# A nanobody against a cyanobacterial DNA polymerase subunit beta

The starting design is a 119-residue nanobody (VHH), modelled against DNA polymerase subunit beta from Cyanophyceae, or possibly one domain of it.

Target: MAIALQLEPKLLSRLSTQTATERSSLEAALVNFCQRWQIEEFYLFGSVLRDDFRSDSDIDVMVKFLPHARWGFEIVDIQEELEQLFGRKVDLLTKASIEGSHNWIRRKEILGTARLLYVSG

Starting design: QVQLVESGGGLVQAGGTLKLSCAASGSIIGDSRLAWYRQAPGKQRELVASINYNGLPLYADSVKGRFTISKDNAENTLYLRMNSLKPEDTAVYYCKALHVSRGVATPYWGQGTQVTVSS

This is the structural model for those sequences.
């Protein structure tokens, strides 16, 4: 069972492409995206969550894939699809890569401030 | 109205080298996620190599160590240098640019260039 968390209005406006597509449909598109790519957890972090977010800022995303997901080079397609979804450049990291990082300061900061947007059942 | 045009394909013997070019009609290479795809007869199109906004390349395992993706922002051109070519590299090669501009991400595709590697 997949559970998408409702986006607060401020965050939703930052993730919108300002297309004719309604902003509420972004949540549905994110759920569809996460299901197709076998994503267990989807997070935002970085400036998108802060007051210093600019109109030209990138979107920082962290994902945890389901245990059976076997994505290597496909990560390129995942990043491109997210960029089409958000209309912004996307930096995509895996939760595993952050948890395995020897940079404990960055690890603690990201894991301590990341905002969960989607979790599978 | 941006167009991507591939060139540099052709017939080459196994072990040979080719350099593909993808020229963009607009100044988009510097602000795009760029990639080369290929499609062999009877197969689905597959990603061969990509290069991110900072110039960091990523390669499919089947071409790693043999192919080099690069770009020249001033010439508005994406490249793929293919060394040690094998018959299984035979395919139509396509460039792709995902151009990201304030609120819009727009994909552009080239028409493709044929690469044929004889044994």
């Amino acid at each position: 069972m997949a559970i998408a968390l409702q986006l607060e209005p401020k965050l939703l406006s930052r993730l919108s492409t300002q297309t004719a597509t309604e902003r509420s449909s972004l949540e549905a598109a994110l759920v569809n995206f996460c299901q197709r790519w076998q994503i267990e957890e989807f997070y935002l972090f970085g400036s998108v969550l802060r007051d210093d977010f600019r109109s030209d800022s990138d979107i920082d995303v962290m994902v945890k894939f389901l245990p059976h997901a076997r994505w290597g080079f496909e990560i390129v397609d995942i990043q491109e699809e997210l960029e089409q979804l958000f209309g912004r450049k996307v930096d995509l990291l895996t939760k595993a890569s952050i948890e395995g990082s020897h940079n404990w300061i960055r690890r603690k900061e990201i894991l301590g401030t990341a905002r969960l947007l989607y979790v599978s059942g | 109205q941006v167009q991507l045009v591939e060139s540099g394909g052709g017939l080459v013997q196994a072990g040979g080298t080719l350099k593909l070019s993808c020229a963009a009609s607009g100044s988009i290479i510097g602000d795009s996620r760029l990639a080369w795809y290929r499609q062999a007869p009877g197969k689905q199109r597959e990603l061969v190599a990509s290069i991110n906004y900072n110039g960091l390349p990523l390669y499919a395992d089947s071409v790693k160590g043999r192919f080099t993706i690069s770009k020249d922002n001033a010439e508005n051109t994406l490249y793929l240098r293919m060394n040690s070519l094998k018959p299984e590299d035979t395919a139509v090669y396509y460039c792709k640019a995902l151009h990201v501009s304030r609120g819009v991400a727009t994909p552009y595709w080239g028409q493709g260039t044929q690469v044929t590697v004889s044994s």

Numbering is sequential along each chain, not an antibody scheme. All structures and outcomes are computed rather than measured, with each effect inferred by comparing predicted interfaces.

The nanobody lies across a helical stretch of the target and the loop after it. At one end, its Leu47, Ser50, Leu58 and Ala60 cover the target's Phe73 and Val76. In the acidic middle, its Tyr37 hydrogen-bonds to the target's Asp77, while Lys96 and Arg33 form salt bridges with the target's Glu80 and Glu83, respectively. CDR3 reaches the target's Gln84 and loop residues Gly87 to Lys89.

Each round makes substitutions in the baseline, the best nanobody so far.

## Round 1: S50W and Y53I

With S50W and Y53I, both in CDR2, the nanobody is predicted to bind more weakly. Ser50 rests against the target's Val76, and Tyr53 hydrogen-bonds to the target's Glu83 while leaning on Lys89. The variant has no reliable placement, so explanations are inferences: tryptophan may be too large for the serine's space, and isoleucine lacks the tyrosine's flat ring.

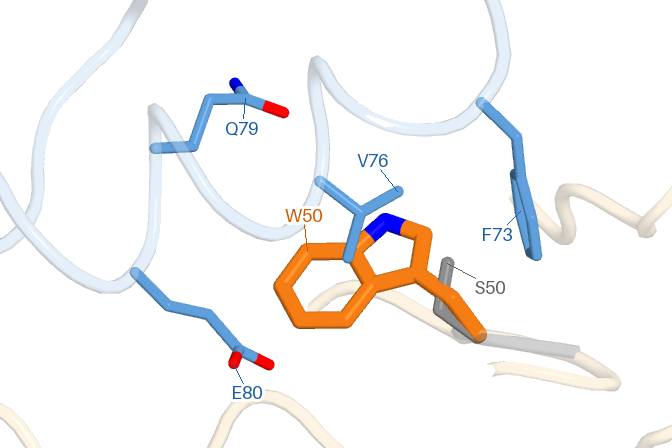
S50W laid onto the baseline pose near target Phe73, Val76, Gln79 and Glu80, with the old side chain gray, the new one orange and target residues blue. In every panel, a dashed line is a polar contact in that particular model; only those that persist from model to model count as bonds in the text.

## Round 2: K96E and G103L

K96E and G103L in CDR3 weaken predicted binding. Lys96 pairs with the target's Glu80, so the charge reversal probably turns attraction into repulsion. Gly103 only grazes the target's Thr17 and Gly87, but leucine adds bulk and restricts the backbone. No dependable pose emerges, and the two effects cannot be separated.

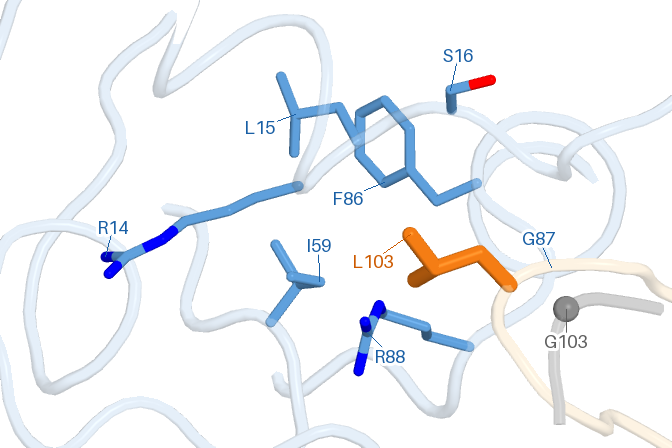
G103L laid onto the baseline pose near target Ser16, Phe86, Gly87 and Arg88.

## Round 3: S50K and R102K

The variant with S50K and R102K is expected to bind more weakly. Arg102 in CDR3 has no steady target contact, and lysine keeps its charge. S50K is the likelier cause, since it puts a long, charged side chain beside the target's hydrophobic Val76, though the docking is too uncertain to confirm this.

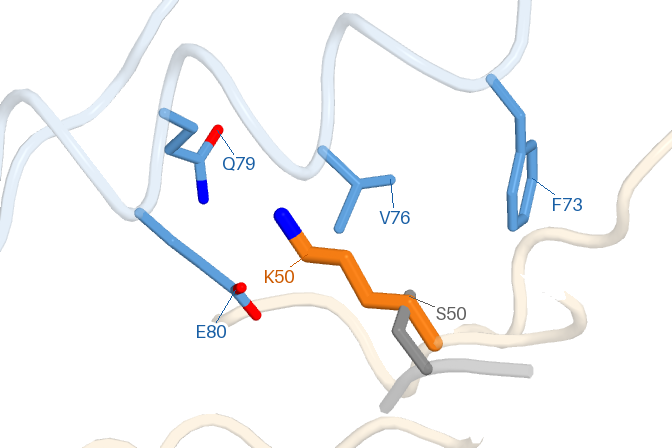
S50K with target Phe73, Val76, Gln79 and Glu80.

## Round 4: Y53F and A105Y

Combining Y53F with A105Y gives weaker predicted binding. Phenylalanine keeps the ring at 53 but lacks the hydroxyl that bonds to the target's Glu83. Ala105 in CDR3 sits against the target's Gln84, where tyrosine may not fit. The complex is poorly defined, and neither substitution can be blamed individually.

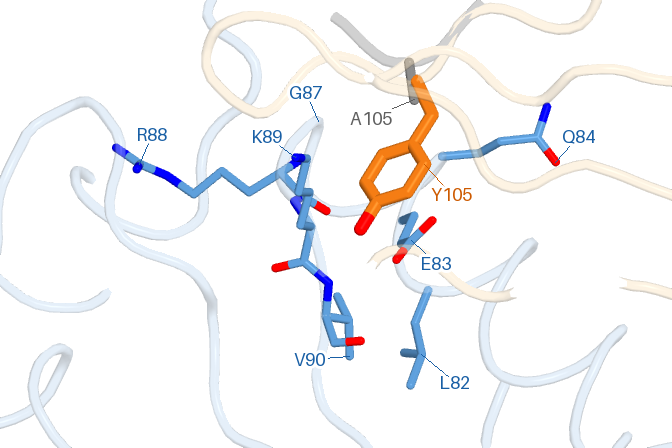
A105Y laid onto the baseline pose near target Glu83, Gln84, Arg88 and Lys89.

## Round 5: Y53S and V104R

Y53S with V104R is predicted to bind more weakly. Serine has a hydroxyl but is probably too short to cover the target's Glu83 and Lys89 as Tyr53 does. Val104 in CDR3 forms a backbone-to-backbone hydrogen bond with the target's Gly87, and arginine would bring positive charge near the target's Arg88. The variant finds no settled position.

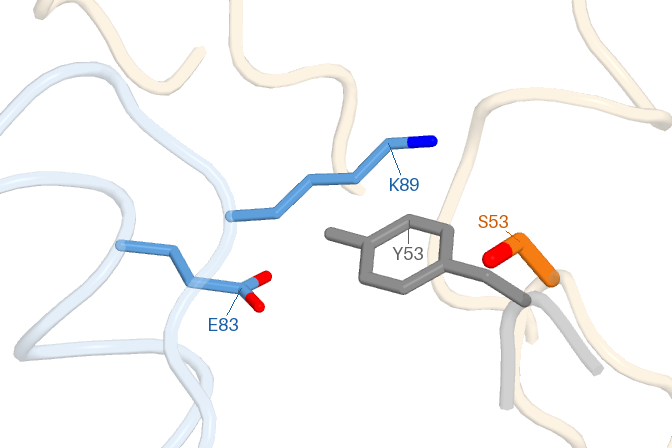
Y53S laid onto the baseline pose beside target Glu83 and Lys89.

## Round 6: L58Y and A105Q

Predicted binding weakens with L58Y and A105Q. Leu58 in CDR2 lies against the target's Phe73, and Ala105 against the target's Gln84. Tyrosine could in principle stack with the former and glutamine hydrogen-bond to the latter, but no trustworthy pose supports either idea. Both replacements may simply be too large.

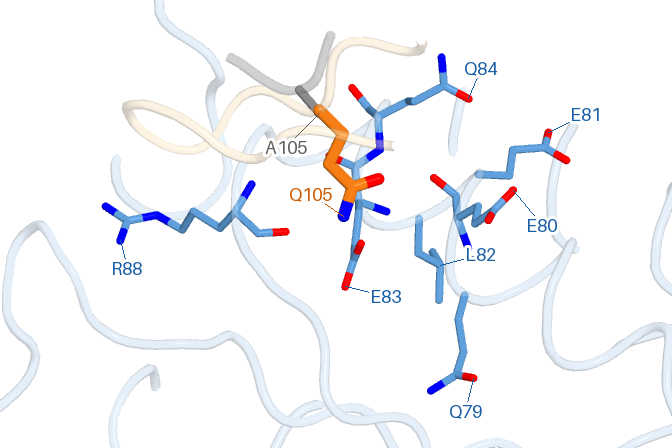
A105Q laid onto the baseline pose near target Glu80, Glu83, Gln84 and Arg88.

## Round 7: G103S, A105L and P107Q

G103S, A105L and P107Q, all in CDR3, are together expected to bind more weakly. Of the original residues, only Ala105 makes firm contact, with the target's Gln84, which Pro107 merely brushes. Replacing both a glycine and a proline may reshape the loop while leucine crowds that contact, although the new arrangement is unresolved.

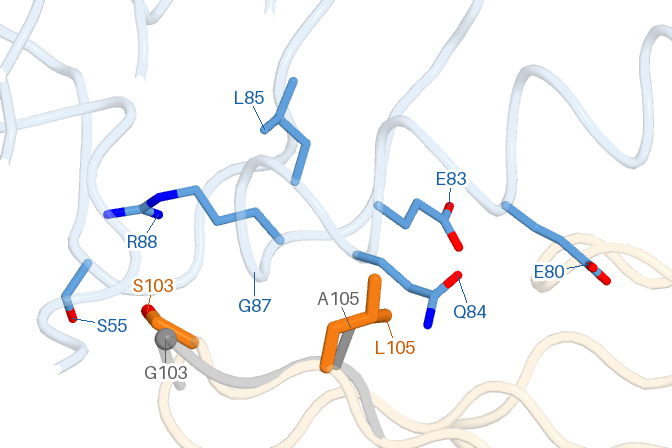
A105L and G103S laid onto the baseline pose near target Glu83, Gln84, Gly87 and Arg88.

## Round 8: S50K, L98K and P107E

With S50K, L98K and P107E, the model again predicts weaker binding. Leu98 in CDR3 lies over the target's Glu80 and Gln84. Lysine there might seem to complement the acid, but it sacrifices hydrophobic surface, and the binder's Lys96 already supplies a countercharge. Lys50 again puts charge by the target's Val76, and Glu107 approaches an acidic helix. Without a credible pose, all three remain suspects.

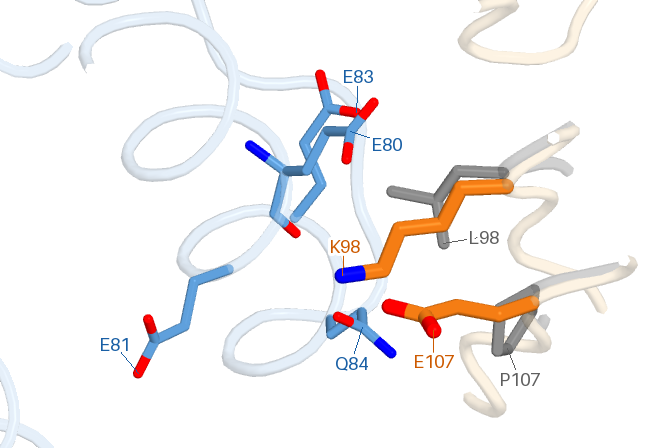
L98K and P107E laid onto the baseline pose near target Glu80, Glu81, Glu83 and Gln84.

## Round 9: A35V, L58Y and G103N

A35V, L58Y and G103N yield a nanobody predicted to bind more weakly. Ala35 in CDR1 is at the edge of contact with the target's Glu80, so valine could crowd that acid. Tyrosine again alters the fit against the target's Phe73, and asparagine replaces the flexible Gly103. The docking is uncertain and the cause unassigned.

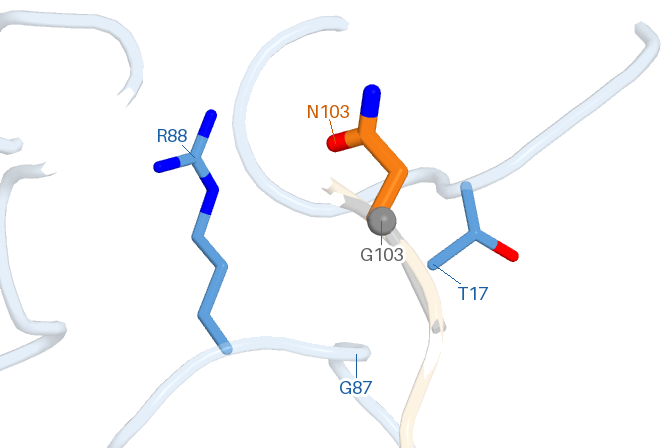
G103N with target Thr17, Gly87 and Arg88.

## Round 10: G103F and P107L

Weaker binding is predicted for G103F with P107L. Gly103 skims the target's Thr17 and Gly87, and Pro107 the target's Gln84, yet larger hydrophobic groups produce no convincing complex. Such light contacts do little to explain the result; these residues may matter more for the shape of CDR3.

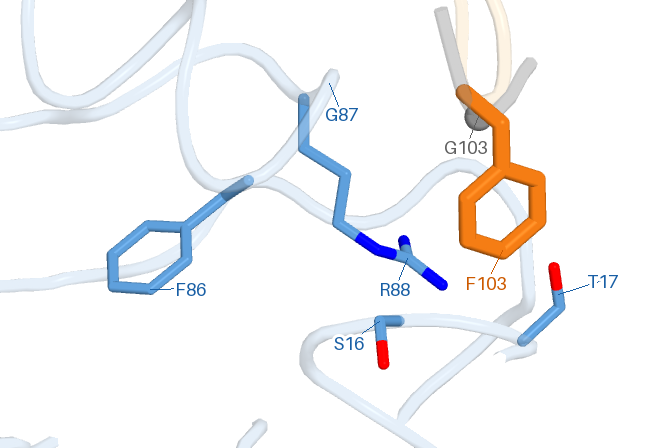
G103F with target Ser16, Thr17, Phe86, Gly87 and Arg88.

## Round 11: Y53N and Y59S

The CDR2 pair Y53N and Y59S is expected to bind more weakly. Asparagine can hydrogen-bond but lacks the broad face that Tyr53 presents to the target's Lys89. Tyr59 hardly reaches the target's Phe73, though its ring may support the nanobody's own structure. The variant cannot be placed reliably.

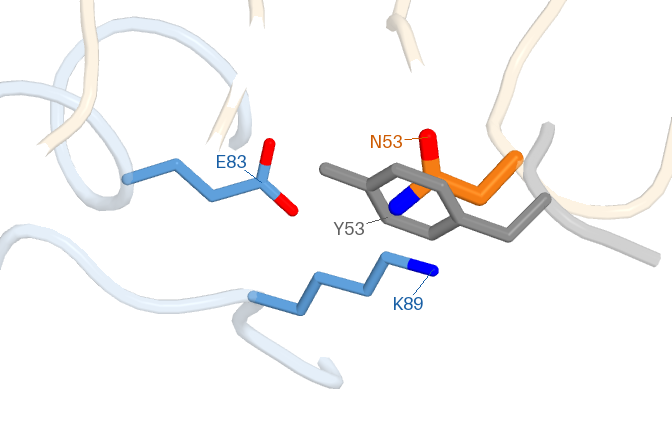
Y53N with target Glu83 and Lys89.

## Round 12: R33Q, L58I and A105K

R33Q, L58I and A105K are predicted to bind more weakly, so the starting design remains the baseline. Arg33 in CDR1 lies along the target's Gln79 and Glu80 and forms a salt bridge with Glu83, which neutral glutamine cannot reproduce. Isoleucine changes the branching against the target's Phe73, and lysine adds length by the target's Gln84. The lost charge at 33 is a plausible cause, but no firm pose tests it.

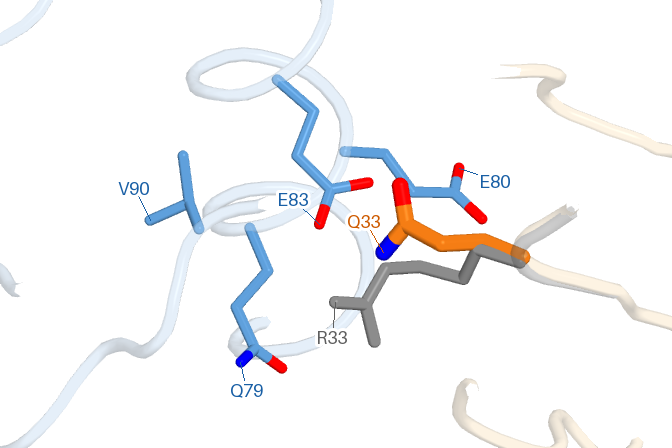
R33Q laid onto the baseline pose near target Gln79, Glu80, Glu83 and Val90.

## Round 13: Y59H and L98F

With Y59H and L98F, the nanobody is predicted to bind much more tightly and becomes the baseline. His59, like the tyrosine, only grazes the target's Phe73. Leu98 contacted the target's Glu80 and Gln84, whereas Phe98 lies on Glu80 and Glu83. Its flat ring probably covers the carbon portions of these glutamates well, making L98F the likelier contributor, though it is not tested alone.

Neighbouring contacts shift too. Arg33 leaves the target's Glu80, settles against Glu83 and hydrogen-bonds to Gln79. Tyr37 loses its bond to the target's Asp77, and Val100 its contact with the target's Lys89.

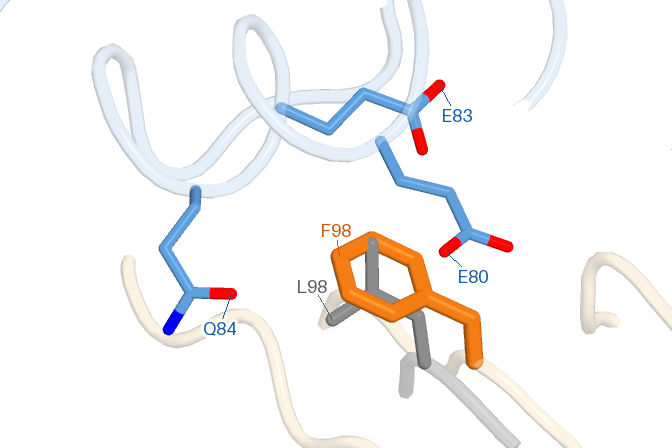
L98F with target Glu80, Glu83 and Gln84.

## Round 14: R33H, V100Q and V104T

R33H, V100Q and V104T make predicted binding far weaker. In the baseline, Arg33 forms a salt bridge with the target's Glu83 and hydrogen-bonds to the target's Gln79 and Val90 backbone. Shorter, mostly neutral histidine is unlikely to sustain this network. Polar groups also replace Val100, against the target's Glu83 and Arg88, and Val104, now only just touching the target's Gly87. No clear binding mode survives.

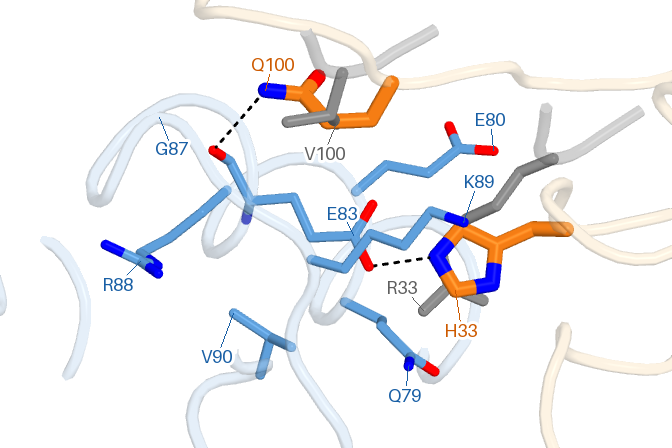
R33H and V100Q with target Gln79, Glu80, Glu83, Arg88, Lys89 and Val90.

## Round 15: Y53E, F98I and A105I

The combination of Y53E, F98I and A105I is expected to bind much more weakly. Glutamate at 53 could attract the target's Lys89 but would also face the like-charged Glu83. Isoleucine at 98 removes the ring covering the target's Glu80 and Glu83, and at 105 it adds bulk against the target's Gln84. With the pose undetermined, any of these could contribute.

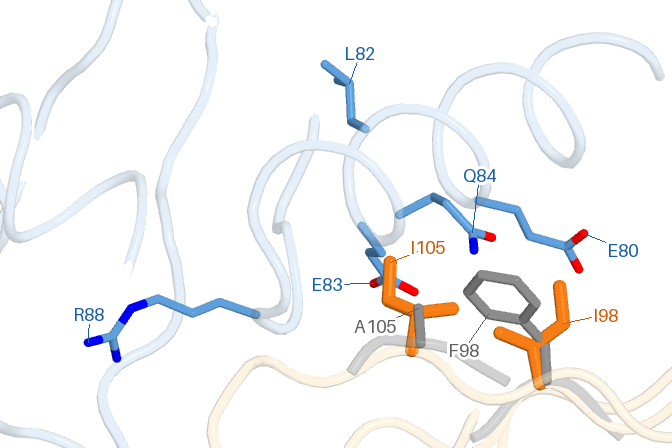
A105I and F98I laid onto the baseline pose near target Glu80, Glu83, Gln84 and Arg88.

## Round 16: S50T, Y53F and H99R

S50T, Y53F and H99R are predicted to bind more tightly, and all three enter the baseline. Ser50 now only brushes the target's Phe73 and Val76, while threonine, one methyl group larger, rests against Phe73. Phe53 gives up the hydrogen bond and packing with the target's Glu83 but stays on Lys89, suggesting that the ring matters more than the hydroxyl. Position 99 in CDR3 has no steady contact before or after.

Arg33 gains packing and a salt bridge with the target's Glu80, losing its Gln79 hydrogen bond and its packing against Glu83. Tyr37 regains its bond to the target's Asp77, while the binder's Asp31 loses a salt bridge with the target's Lys89. The gain belongs to the set as a whole.

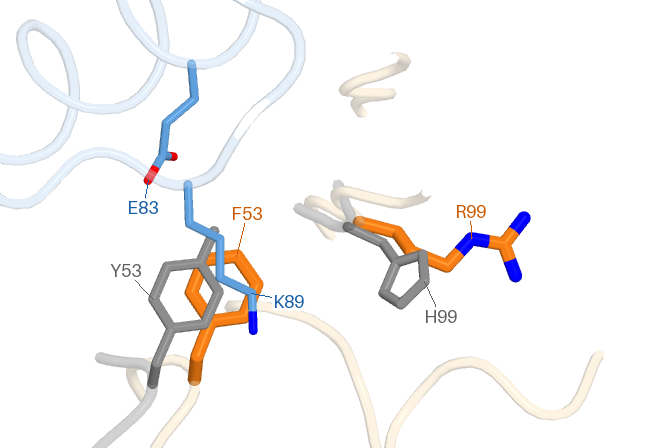
Y53F and H99R with target Glu83 and Lys89.

## Round 17: N52D and R102N

Predicted binding tightens with N52D and R102N, and both are carried forward. Neither position, in CDR2 and CDR3 respectively, touches the target steadily before or after, so contacts do not explain the gain. The lower net charge or a change in loop preferences might contribute.

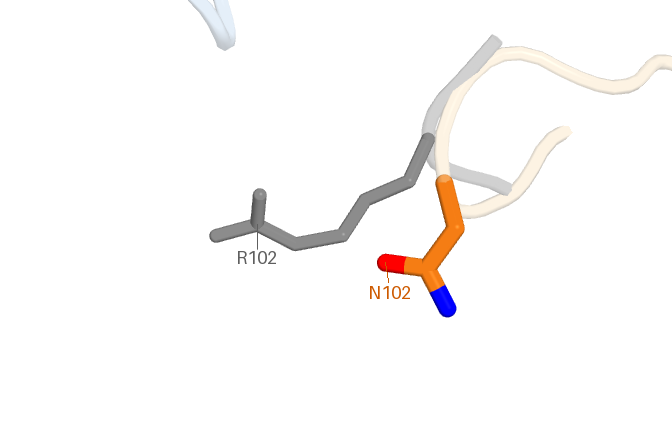
R102N, with no target residue close enough to be drawn.

## Round 18: F53M and G103T

F53M with G103T is predicted to bind more weakly. Methionine loses the contact that Phe53 makes with the target's Lys89. Gly103 grazed the target's Thr17 and Gly87, whereas Thr103 grazes Ser55, Gly87 and Arg88.

CDR3 appears to shift. Ser101 forms a backbone hydrogen bond with the target's Lys89, and Asn102 lies against the target's Asp56 and bonds to its backbone. However, Val100, Ala105 and Arg33 lose their packing with the target's Arg88, Gln84 and Glu80, respectively. The new peripheral bonds apparently do not repay those losses.

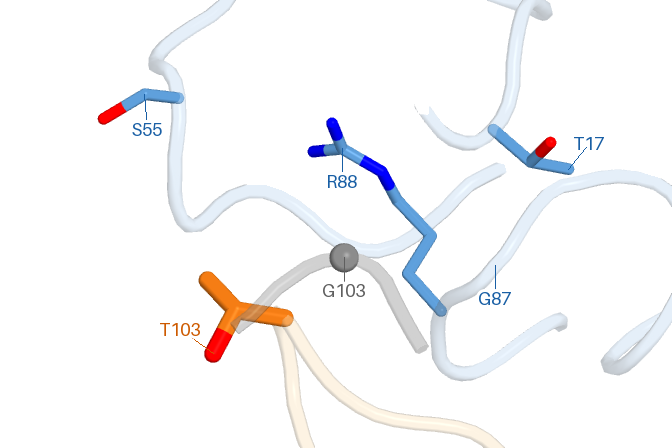
G103T with target Thr17, Ser55, Gly87 and Arg88.

## Round 19: R33S and V104L

Far weaker binding is predicted for R33S with V104L. Arg33 forms salt bridges with the target's Glu80 and Glu83, and serine has neither the charge nor the reach to replace it. Val104 makes only marginal contact with the target's Gly87, which points to R33S as the likelier cause, although the variant has no well-defined pose.

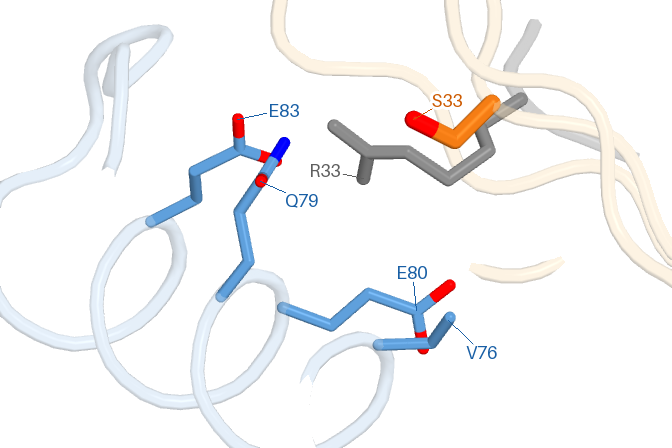
R33S with target Val76, Gln79, Glu80 and Glu83.

## The final design and what the target favors

The best design comes from round 17 and carries S50T, N52D, Y53F, Y59H, L98F, H99R and R102N. It is predicted to bind much more tightly than the start, with moderate confidence in the interface.

Final design: QVQLVESGGGLVQAGGTLKLSCAASGSIIGDSRLAWYRQAPGKQRELVATIDFNGLPLHADSVKGRFTISKDNAENTLYLRMNSLKPEDTAVYYCKAFRVSNGVATPYWGQGTQVTVSS

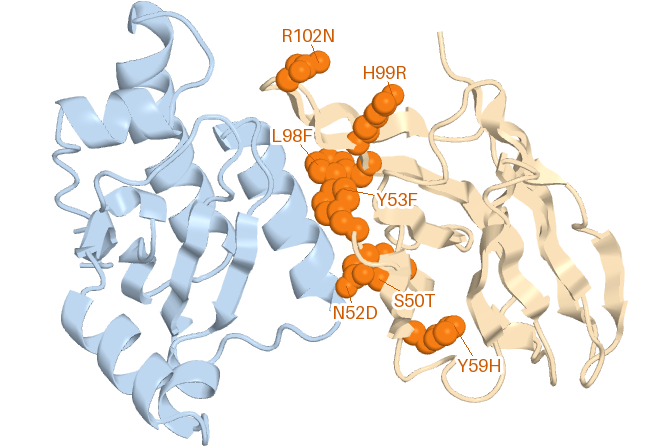
The final complex, with the target pale blue, the binder pale orange and the side chains that differ from the start shown as orange spheres.

Because substitutions always come in groups, the positional lessons are inferences. At the target's acidic centre, the predictions favor long, positive side chains and an aromatic cover: the binder's Arg33 pairs with Glu80 and Glu83, Lys96 pairs with Glu80, and Phe98 lies across Glu80, Glu83 and Gln84. The binder's Tyr37 adds a hydrogen bond to the target's Asp77.

On one flank, the target's Phe73 and Val76 suit compact, uncharged side chains, supplied by Leu47, Thr50, Leu58 and Ala60. On the other, the predictions favor an aromatic ring at 53 against the target's Lys89, with Val100 beside the target's Arg88 and Lys89. The binder's small Ala105 and Pro107 sit against the target's Gln84.

The predictions argue against removing the positive charge at 33 or 96, putting bulk or charge at 50, dropping the ring at 53 or 98, and enlarging Ala105. Every variant that replaces Leu58, Gly103, Val104 or Pro107 is also expected to bind more weakly, so a light contact should not be taken as an invitation to add a larger side chain.